A glutamate on one of the target's helices stood out at this site, because two loops of the starting nanobody converged on it, one with a hydrogen bond and the other with a salt bridge. The target was a Shedu protein SduA C-terminal domain-containing protein from Enterobacteriaceae. Nothing here was measured: every structure and every outcome was computed.

Target sequence: MKKLVKHTYSSANALVQLDDFEKMLSSNQTLNEQKQVLPFFKTRPDLSLLISHQLPILRFADCYAHEFDIYGDFVADLIVGDSKTNEYLLIEFENGNEDSIFKRKGKKATPDWAPRFESAHSQIMDWIWKLEDMRSSIDFTNTFGARRAKFNGLIITGKGMNLDPQEIDRLDWRTSSTTIGTSKILCLSFDDLLENFKLHISLYK

Starting nanobody: DVQLVESGGGLVQPGGSLRLSCAASESISRFYNMAWYRQGPGEQRELVAVILSFGITRYADSVKGRFTISRDNAKNMVYLLMSNLRPEDTAVYYCNRGLRPPWGQGTQVTVSS

Computed backbone of the complex, before any changes:
Amino acid sequence: MKKLVKHTYSSANALVQLDDFEKMLSSNQTLNEQKQVLPFFKTRPDLSLLISHQLPILRFADCYAHEFDIYGDFVADLIVGDSKTNEYLLIEFENGNEDSIFKRKGKKATPDWAPRFESAHSQIMDWIWKLEDMRSSIDFTNTFGARRAKFNGLIITGKGMNLDPQEIDRLDWRTSSTTIGTSKILCLSFDDLLENFKLHISLYK
Amino acid sequence: DVQLVESGGGLVQPGGSLRLSCAASESISRFYNMAWYRQGPGEQRELVAVILSFGITRYADSVKGRFTISRDNAKNMVYLLMSNLRPEDTAVYYCNRGLRPPWGQGTQVTVSS
């Protein structure tokens, strides 16, 4: 069973990594998950941990793993966690496009959920299911330190989106009203993530 | 675009309290980051407090424990409750949607005996 990597957040390193992230976003109209996003975060542990510091469900993270194997059945793009509270965030990255969350079919007034967004949501549901199924195993305790580990999900997708008020309300409803047992699945765009990083670092220099 | 209007500033003695208000012209989604900034005489504008998407609040070290940001989405309002005010808190205070221009006129807070 893979172990989570312990890492102490460094604000000085995060500032450098944030500059890199802003350059990636400003230099590219769209982002490719496999060629750009995943490689970017694999080498930037401080920014990877900082993802969690912006969410109510995980206020601090001191450990992480990229391409985290879930008992041979699934691989999460990133897991971050607080080893003291045994709270973890499972992260799925997707492409950064204007239509990453909603897509219109023809002249429909109400767009559909994008297929890749629905796939990301379903993958996180399966990750949480498998972790719950394996909770009593020795491997689970060896990885997370306790059977009482808590999991939530985050989808990071979208760039340059202009969501209308209805689309905003639909996304808000989905993220606030959907639970998997006690777990939630949240969503941020890459633009939201950049703004959140900048605001955090501005406050704690 | 949402228009934001700051109010509630004034003259207050050291140790006093004020509540600043920020009225939005339209609905504020919880997905919008909302922030208070301040600019003292001859200084650059600095971030004071932010309420992020999903309700997380963050504060500059200089005001932590003394200031509280909140929002009421039903009333399209953002608030900054300031307590234990000090002379160095004297500034024009601005409400903003994250890091986005344009900036409003702000509201003056003056802390002096």

Numbering runs sequentially along each chain and follows no antibody scheme. All substitutions were in the binder, each set made on the working design, meaning the best one up to that point.

## Mutant 1: positions 30, 31 and 56

With R to S at position 30 and F to L at position 31 in CDR1, plus I to V at position 56 in CDR2, predicted binding was stronger than for the starting design. R30 had formed a salt bridge with target D172 and a hydrogen bond to T175; the serine simply hydrogen-bonded to D172. The leucine stayed against target L171 and D172 but released I168, which binder Y32 took up. The valine kept target L55 and P56 and lost Q54. Smaller side chains may have let the loops settle better, though none can be credited alone. All three were carried forward.

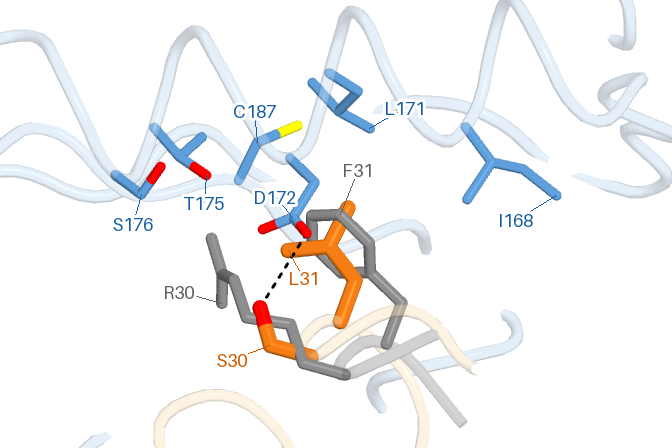
F to L at position 31 and R to S at position 30 near target I168, L171 and D172, with old side chains gray, new ones orange and target residues blue. Dashes in these pictures mark polar contacts in a single prediction; the text follows the consensus of the predictions, so the two can differ.

## Mutant 2: positions 53 and 54

When S to G at position 53 and F to Y at position 54 were modeled in CDR2, the complex was stabilized. F54 had rested on target L55, P56, L186 and L188. The tyrosine kept the last two, reached T175, S176 and C187, and hydrogen-bonded to the C187 backbone. A ring tipped with a hydroxyl plausibly suits this mixture of leucines and polar groups. The glycine gave up the serine's faint contacts but may have helped the loop turn. Both joined the working design.

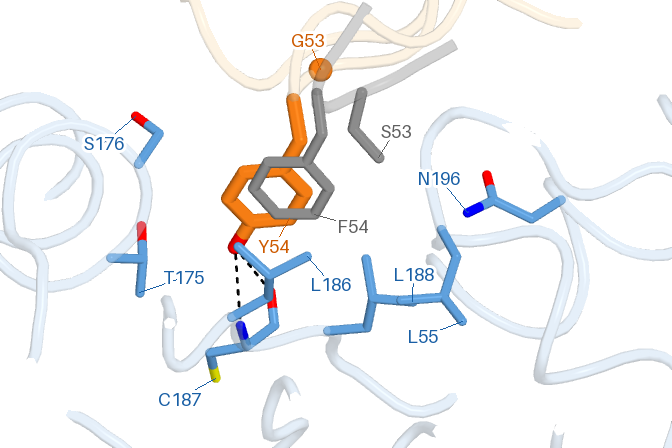
F to Y at position 54 and S to G at position 53, with target T175, S176 and L186 to L188.

## Mutant 3: positions 54, 59 and 100

Combining Y to N at position 54, Y to L at position 59 and R to Y at position 100 severely impaired predicted binding. No reliable pose emerged. Y59 had only grazed the target, so the likelier costs were the missing ring at 54 and the charge that let R100, in CDR3, pair with target E195.

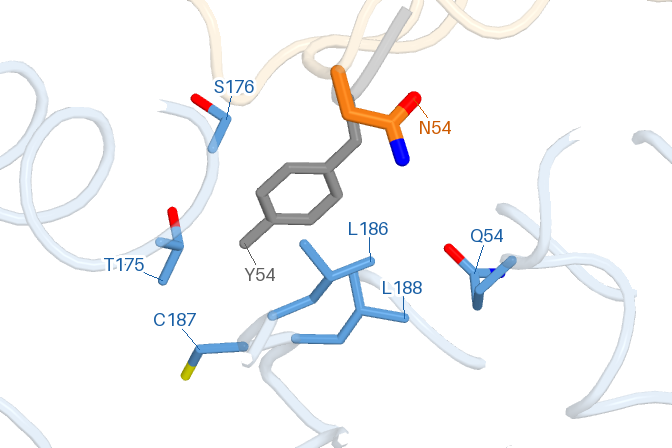
Y to N at position 54, superposed on the earlier pose, near target T175, C187 and L188.

## Mutant 4: positions 33, 50 and 98

For N to Y at position 33, V to I at position 50 and G to M at position 98, the computed change in binding was a large decrease. The binder could not be placed with confidence. Its N33 had hydrogen-bonded to target E195 and N196, and all three positions lay near target L199, so added bulk may have crowded that helix.

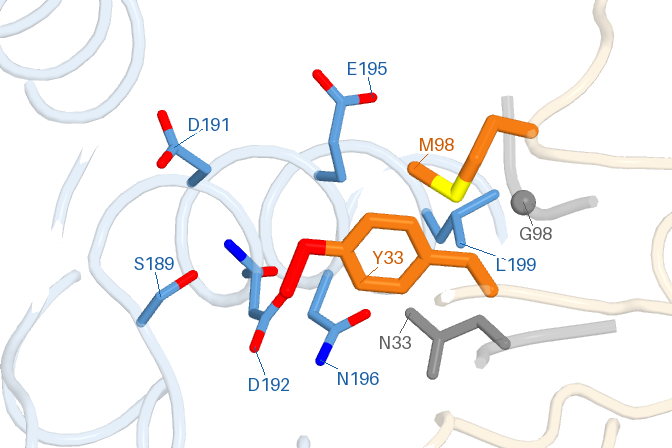
N to Y at position 33 and G to M at position 98, facing target E195, N196 and L199.

## Mutant 5: positions 52 and 54

Applied to the working design, L to P at position 52 and Y to V at position 54 strongly disfavored predicted binding. The valine still touched target L186 and L188 but lost T175, S176 and the hydrogen bond to C187. The proline made no lasting contact and may have distorted CDR2. Binder V50 gained contact with target L199, while the salt bridge from binder R100 to target E195 disappeared.

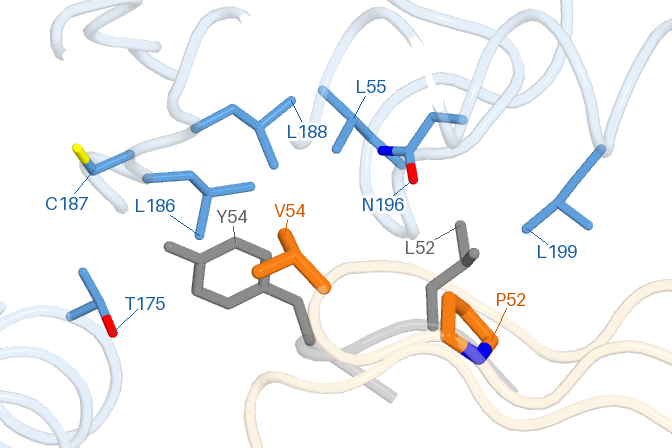
Y to V at position 54 and L to P at position 52, with target L186, L188 and N196.

## Mutant 6: positions 29, 31 and 99

With S to D at position 29, L to F at position 31 and L to I at position 99, expected affinity fell far below the working design's. L99 had lain against target E195, K198 and L199, and S29 had skimmed target I168. An aspartate in the loop facing target D172 might be repelled, but without a trustworthy pose the cause stayed open.

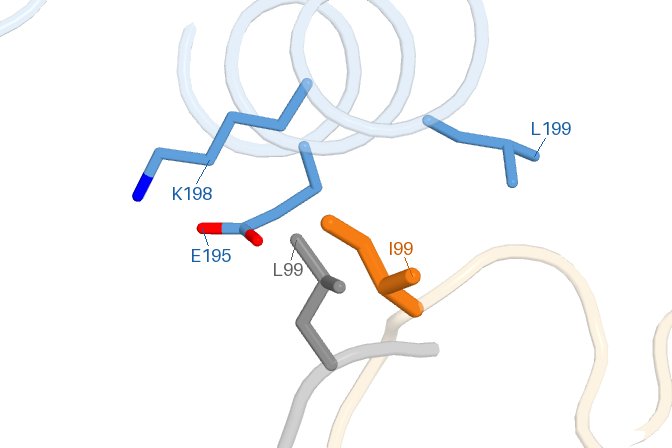
L to I at position 99 beside target E195, K198 and L199.

## Mutant 7: positions 31, 33 and 54

Modeling L to M at position 31, N to Y at position 33 and Y to F at position 54 greatly destabilized the complex, leaving its geometry uncertain. Phenylalanine lacks the tyrosine's hydroxyl, but earlier designs had accommodated it. That casts more suspicion on position 33, where a large ring again replaced the small partner of target E195 and N196.

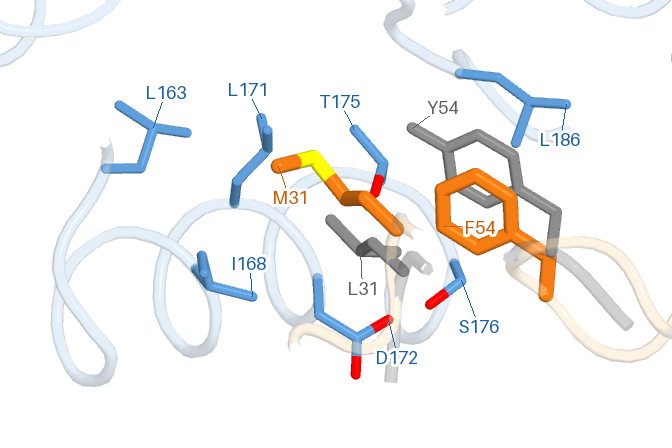
Y to F at position 54 and L to M at position 31, laid onto the earlier pose, near target L171, D172 and T175.

## Mutant 8: positions 52, 59 and 99

Together, L to P at position 52, Y to W at position 59 and L to F at position 99 badly weakened predicted binding. The phenylalanine kept target K198 and L199 but lost E195, and the tryptophan only brushed L203. Binder Y54, though unchanged, stopped packing against target T175, S176 and C187, perhaps because the proline reshaped its loop. New contacts from binder V50 and R58 to target L199 and H200, respectively, evidently did not compensate.

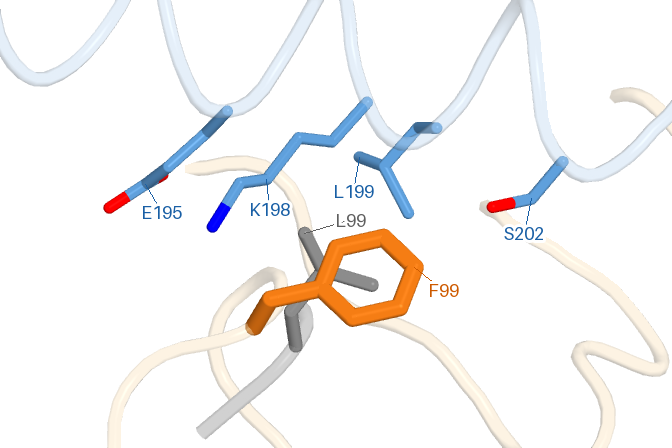
L to F at position 99 among target E195, K198, L199 and S202.

## Mutant 9: positions 29, 30 and 54

The computed result of S to A at position 29, S to R at position 30 and Y to R at position 54 was a steep drop in binding. No convincing pose was found. Arginine at 30 had been tolerated at the start, so the likelier trouble was a charge at 54, where the ring had covered target L186 and L188.

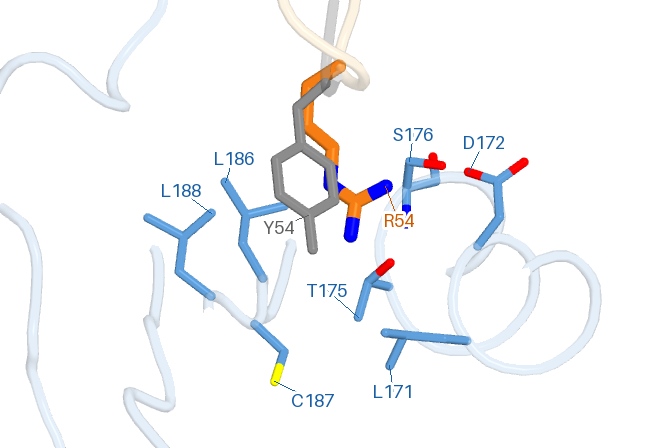
Y to R at position 54, superposed on the earlier pose, near target T175, L186 and L188.

## Mutant 10: positions 32, 54 and 56

Introducing Y to I at position 32, Y to S at position 54 and V to L at position 56 worked heavily against predicted binding. The binder's placement became unclear. Serine has a hydroxyl but probably cannot span from target T175 to L188 as tyrosine did. The other substitutions altered the residues resting on target I168, L55 and P56.

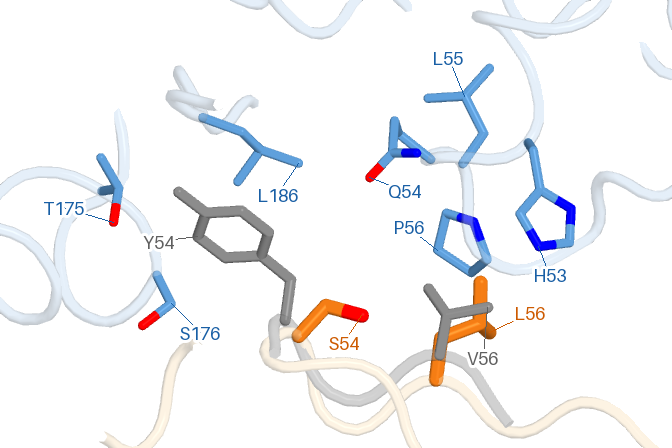
Y to S at position 54 and V to L at position 56, laid onto the earlier pose, with target L55, P56 and T175.

## Mutant 11: positions 54 and 99

With Y to L at position 54 and L to I at position 99, modeled binding was much weaker than for the working design. The isoleucine retained target E195, K198 and L199, whereas the leucine at 54 lost all the tyrosine's partners and met only target Q54. This points toward position 54, and suggests that hydrophobicity alone was insufficient there.

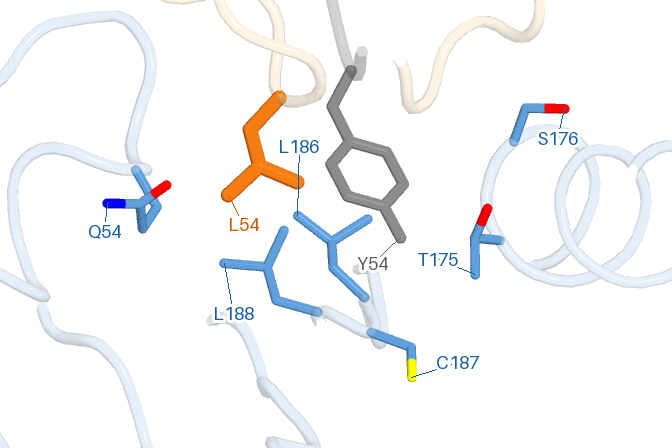
Y to L at position 54, with target Q54, T175 and L186 to L188.

## Mutant 12: positions 30, 31 and 50

When S to N at position 30, L to N at position 31 and V to W at position 50 were modeled, the complex was sharply destabilized. Yet contacts were gained: CDR1 made new hydrogen bonds to target D172, S176 and the C187 backbone, and the tryptophan lay on L199 and L203. Against that, position 31 left target L171 and D172, and binder Y54 lost its packing on target S176 and C187. Polar groups must shed water to pair, so the new bonds may not have repaid the lost packing.

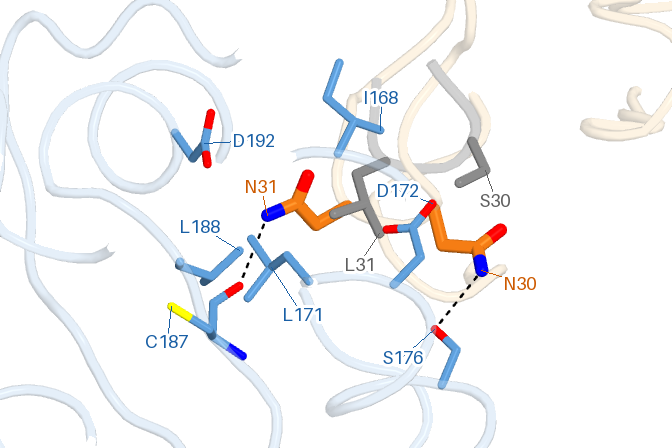
L to N at position 31 and S to N at position 30, near target L171, D172, S176 and C187.

## Mutant 13: positions 31, 33 and 99

The set of L to E at position 31, N to R at position 33 and L to V at position 99 greatly impaired predicted binding. There was no dependable pose to inspect. Glutamate would plausibly be unwelcome beside target L171 and the acidic D172, and arginine, although complementary in charge to target E195, may have been too long.

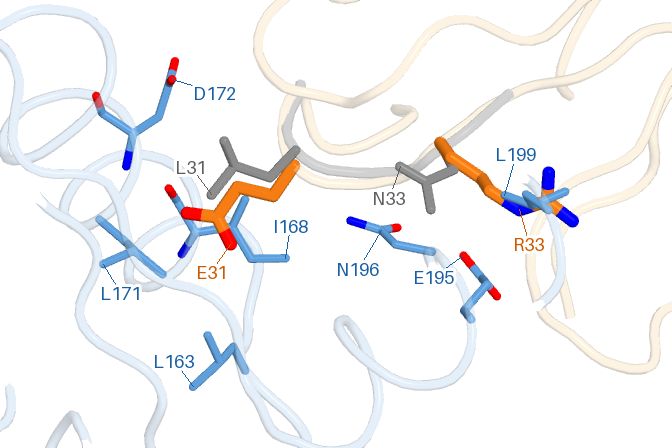
N to R at position 33 and L to E at position 31, superposed on the earlier pose, with target D172, E195 and N196.

## Mutant 14: positions 54 and 56

For Y to N at position 54 and V to F at position 56, the prediction was a large loss of binding, with no well-defined complex. Asparagine probably could not cover the target's strand leucines, and phenylalanine may have overfilled the valine's place against target L55 and P56.

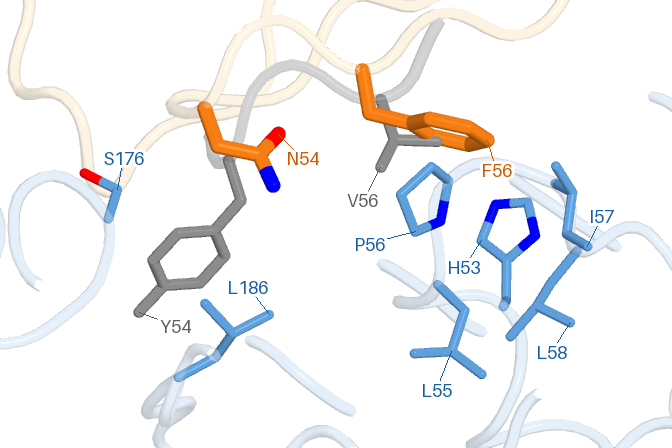
Y to N at position 54 and V to F at position 56, laid onto the earlier pose, near target L55, P56 and L186.

## Mutant 15: positions 50 and 54

In the working design, V to R at position 50 and Y to P at position 54 strongly disfavored computed binding. The pose was unresolved. Arginine would bring a charge toward target L199 and L203, while proline removes the aromatic ring and constrains the backbone; either could have been costly.

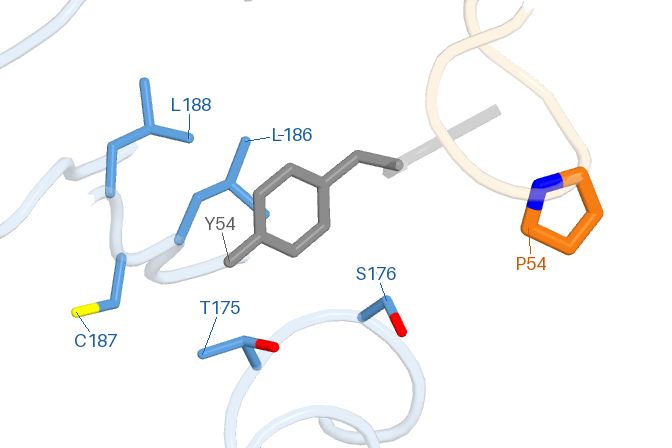
Y to P at position 54, superposed on the earlier pose, with target T175, S176 and C187.

## Mutant 16: positions 34, 57 and 58

With M to L at position 34, T to I at position 57 and R to K at position 58, predicted binding was stronger than for the working design. The lysine, in CDR2, kept the arginine's hydrogen bond to the target H53 backbone and its contact with L203. It gave up target Y204 and added hydrogen bonds to Q54 and H200. The backbone of binder L99 also gained a hydrogen bond to target E195. Positions 34 and 57 made no persistent contact before or after, so the lysine is the natural explanation, though indirect help remains possible. All three were kept.

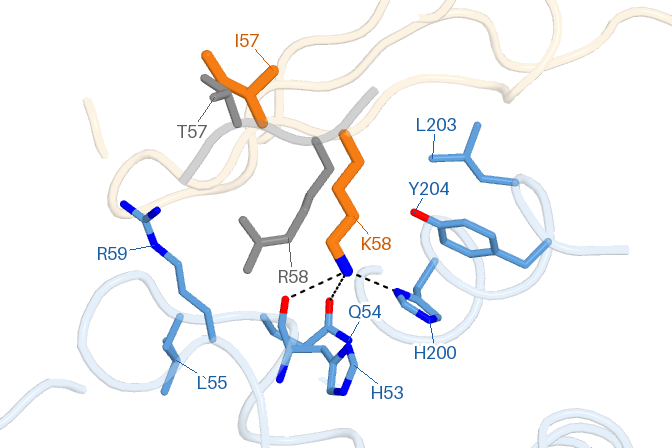
R to K at position 58 and T to I at position 57, near target H53, Q54, H200 and L203.

## What the predictions favor

Mutant 16, which also carried the substitutions of mutants 1 and 2, was the best design overall. It had a confidently modeled interface and was predicted to bind far better than the starting nanobody.

Final sequence: DVQLVESGGGLVQPGGSLRLSCAASESISSLYNLAWYRQGPGEQRELVAVILGYGVIKYADSVKGRFTISRDNAKNMVYLLMSNLRPEDTAVYYCNRGLRPPWGQGTQVTVSS

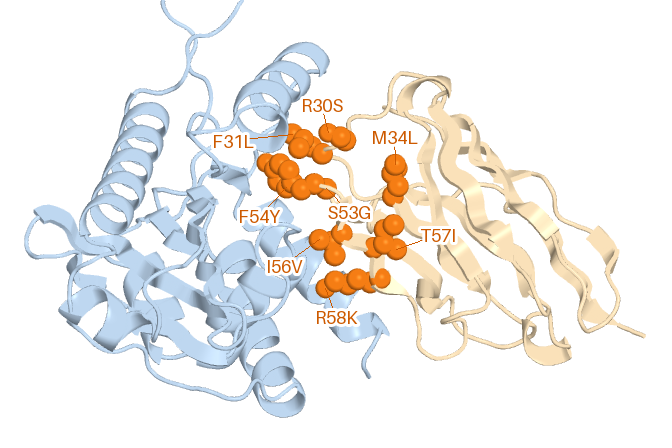
The final complex, with the target pale blue, the binder pale orange and side chains that differ from the start as orange spheres.

The predictions favored tyrosine at binder position 54, alongside glycine at 53. In the final model its ring lay among target L55, P56, L186 and L188, with hydrogen bonds to T175 and the C187 backbone. Every mutant that replaced it fared far worse, although none changed it alone. On the target helix bearing E195, the favored binder offered a small hydrogen-bonding N33, a positive R100, and leucines at 99 and framework position 47 against target L199.

Elsewhere the preference was for modest side chains: serine at 30 for target D172, leucine at 31 for L171, valine at 56 for L55 and P56, and lysine at 58 for H53, Q54 and H200. Binder Y32 covered target I168. Judging from substitutions that always came in groups, the predictions argued against bulk at 33 or 50, polar or acidic residues at 31, proline at 52, and extra hydrogen bonds gained at the expense of packing by binder Y54.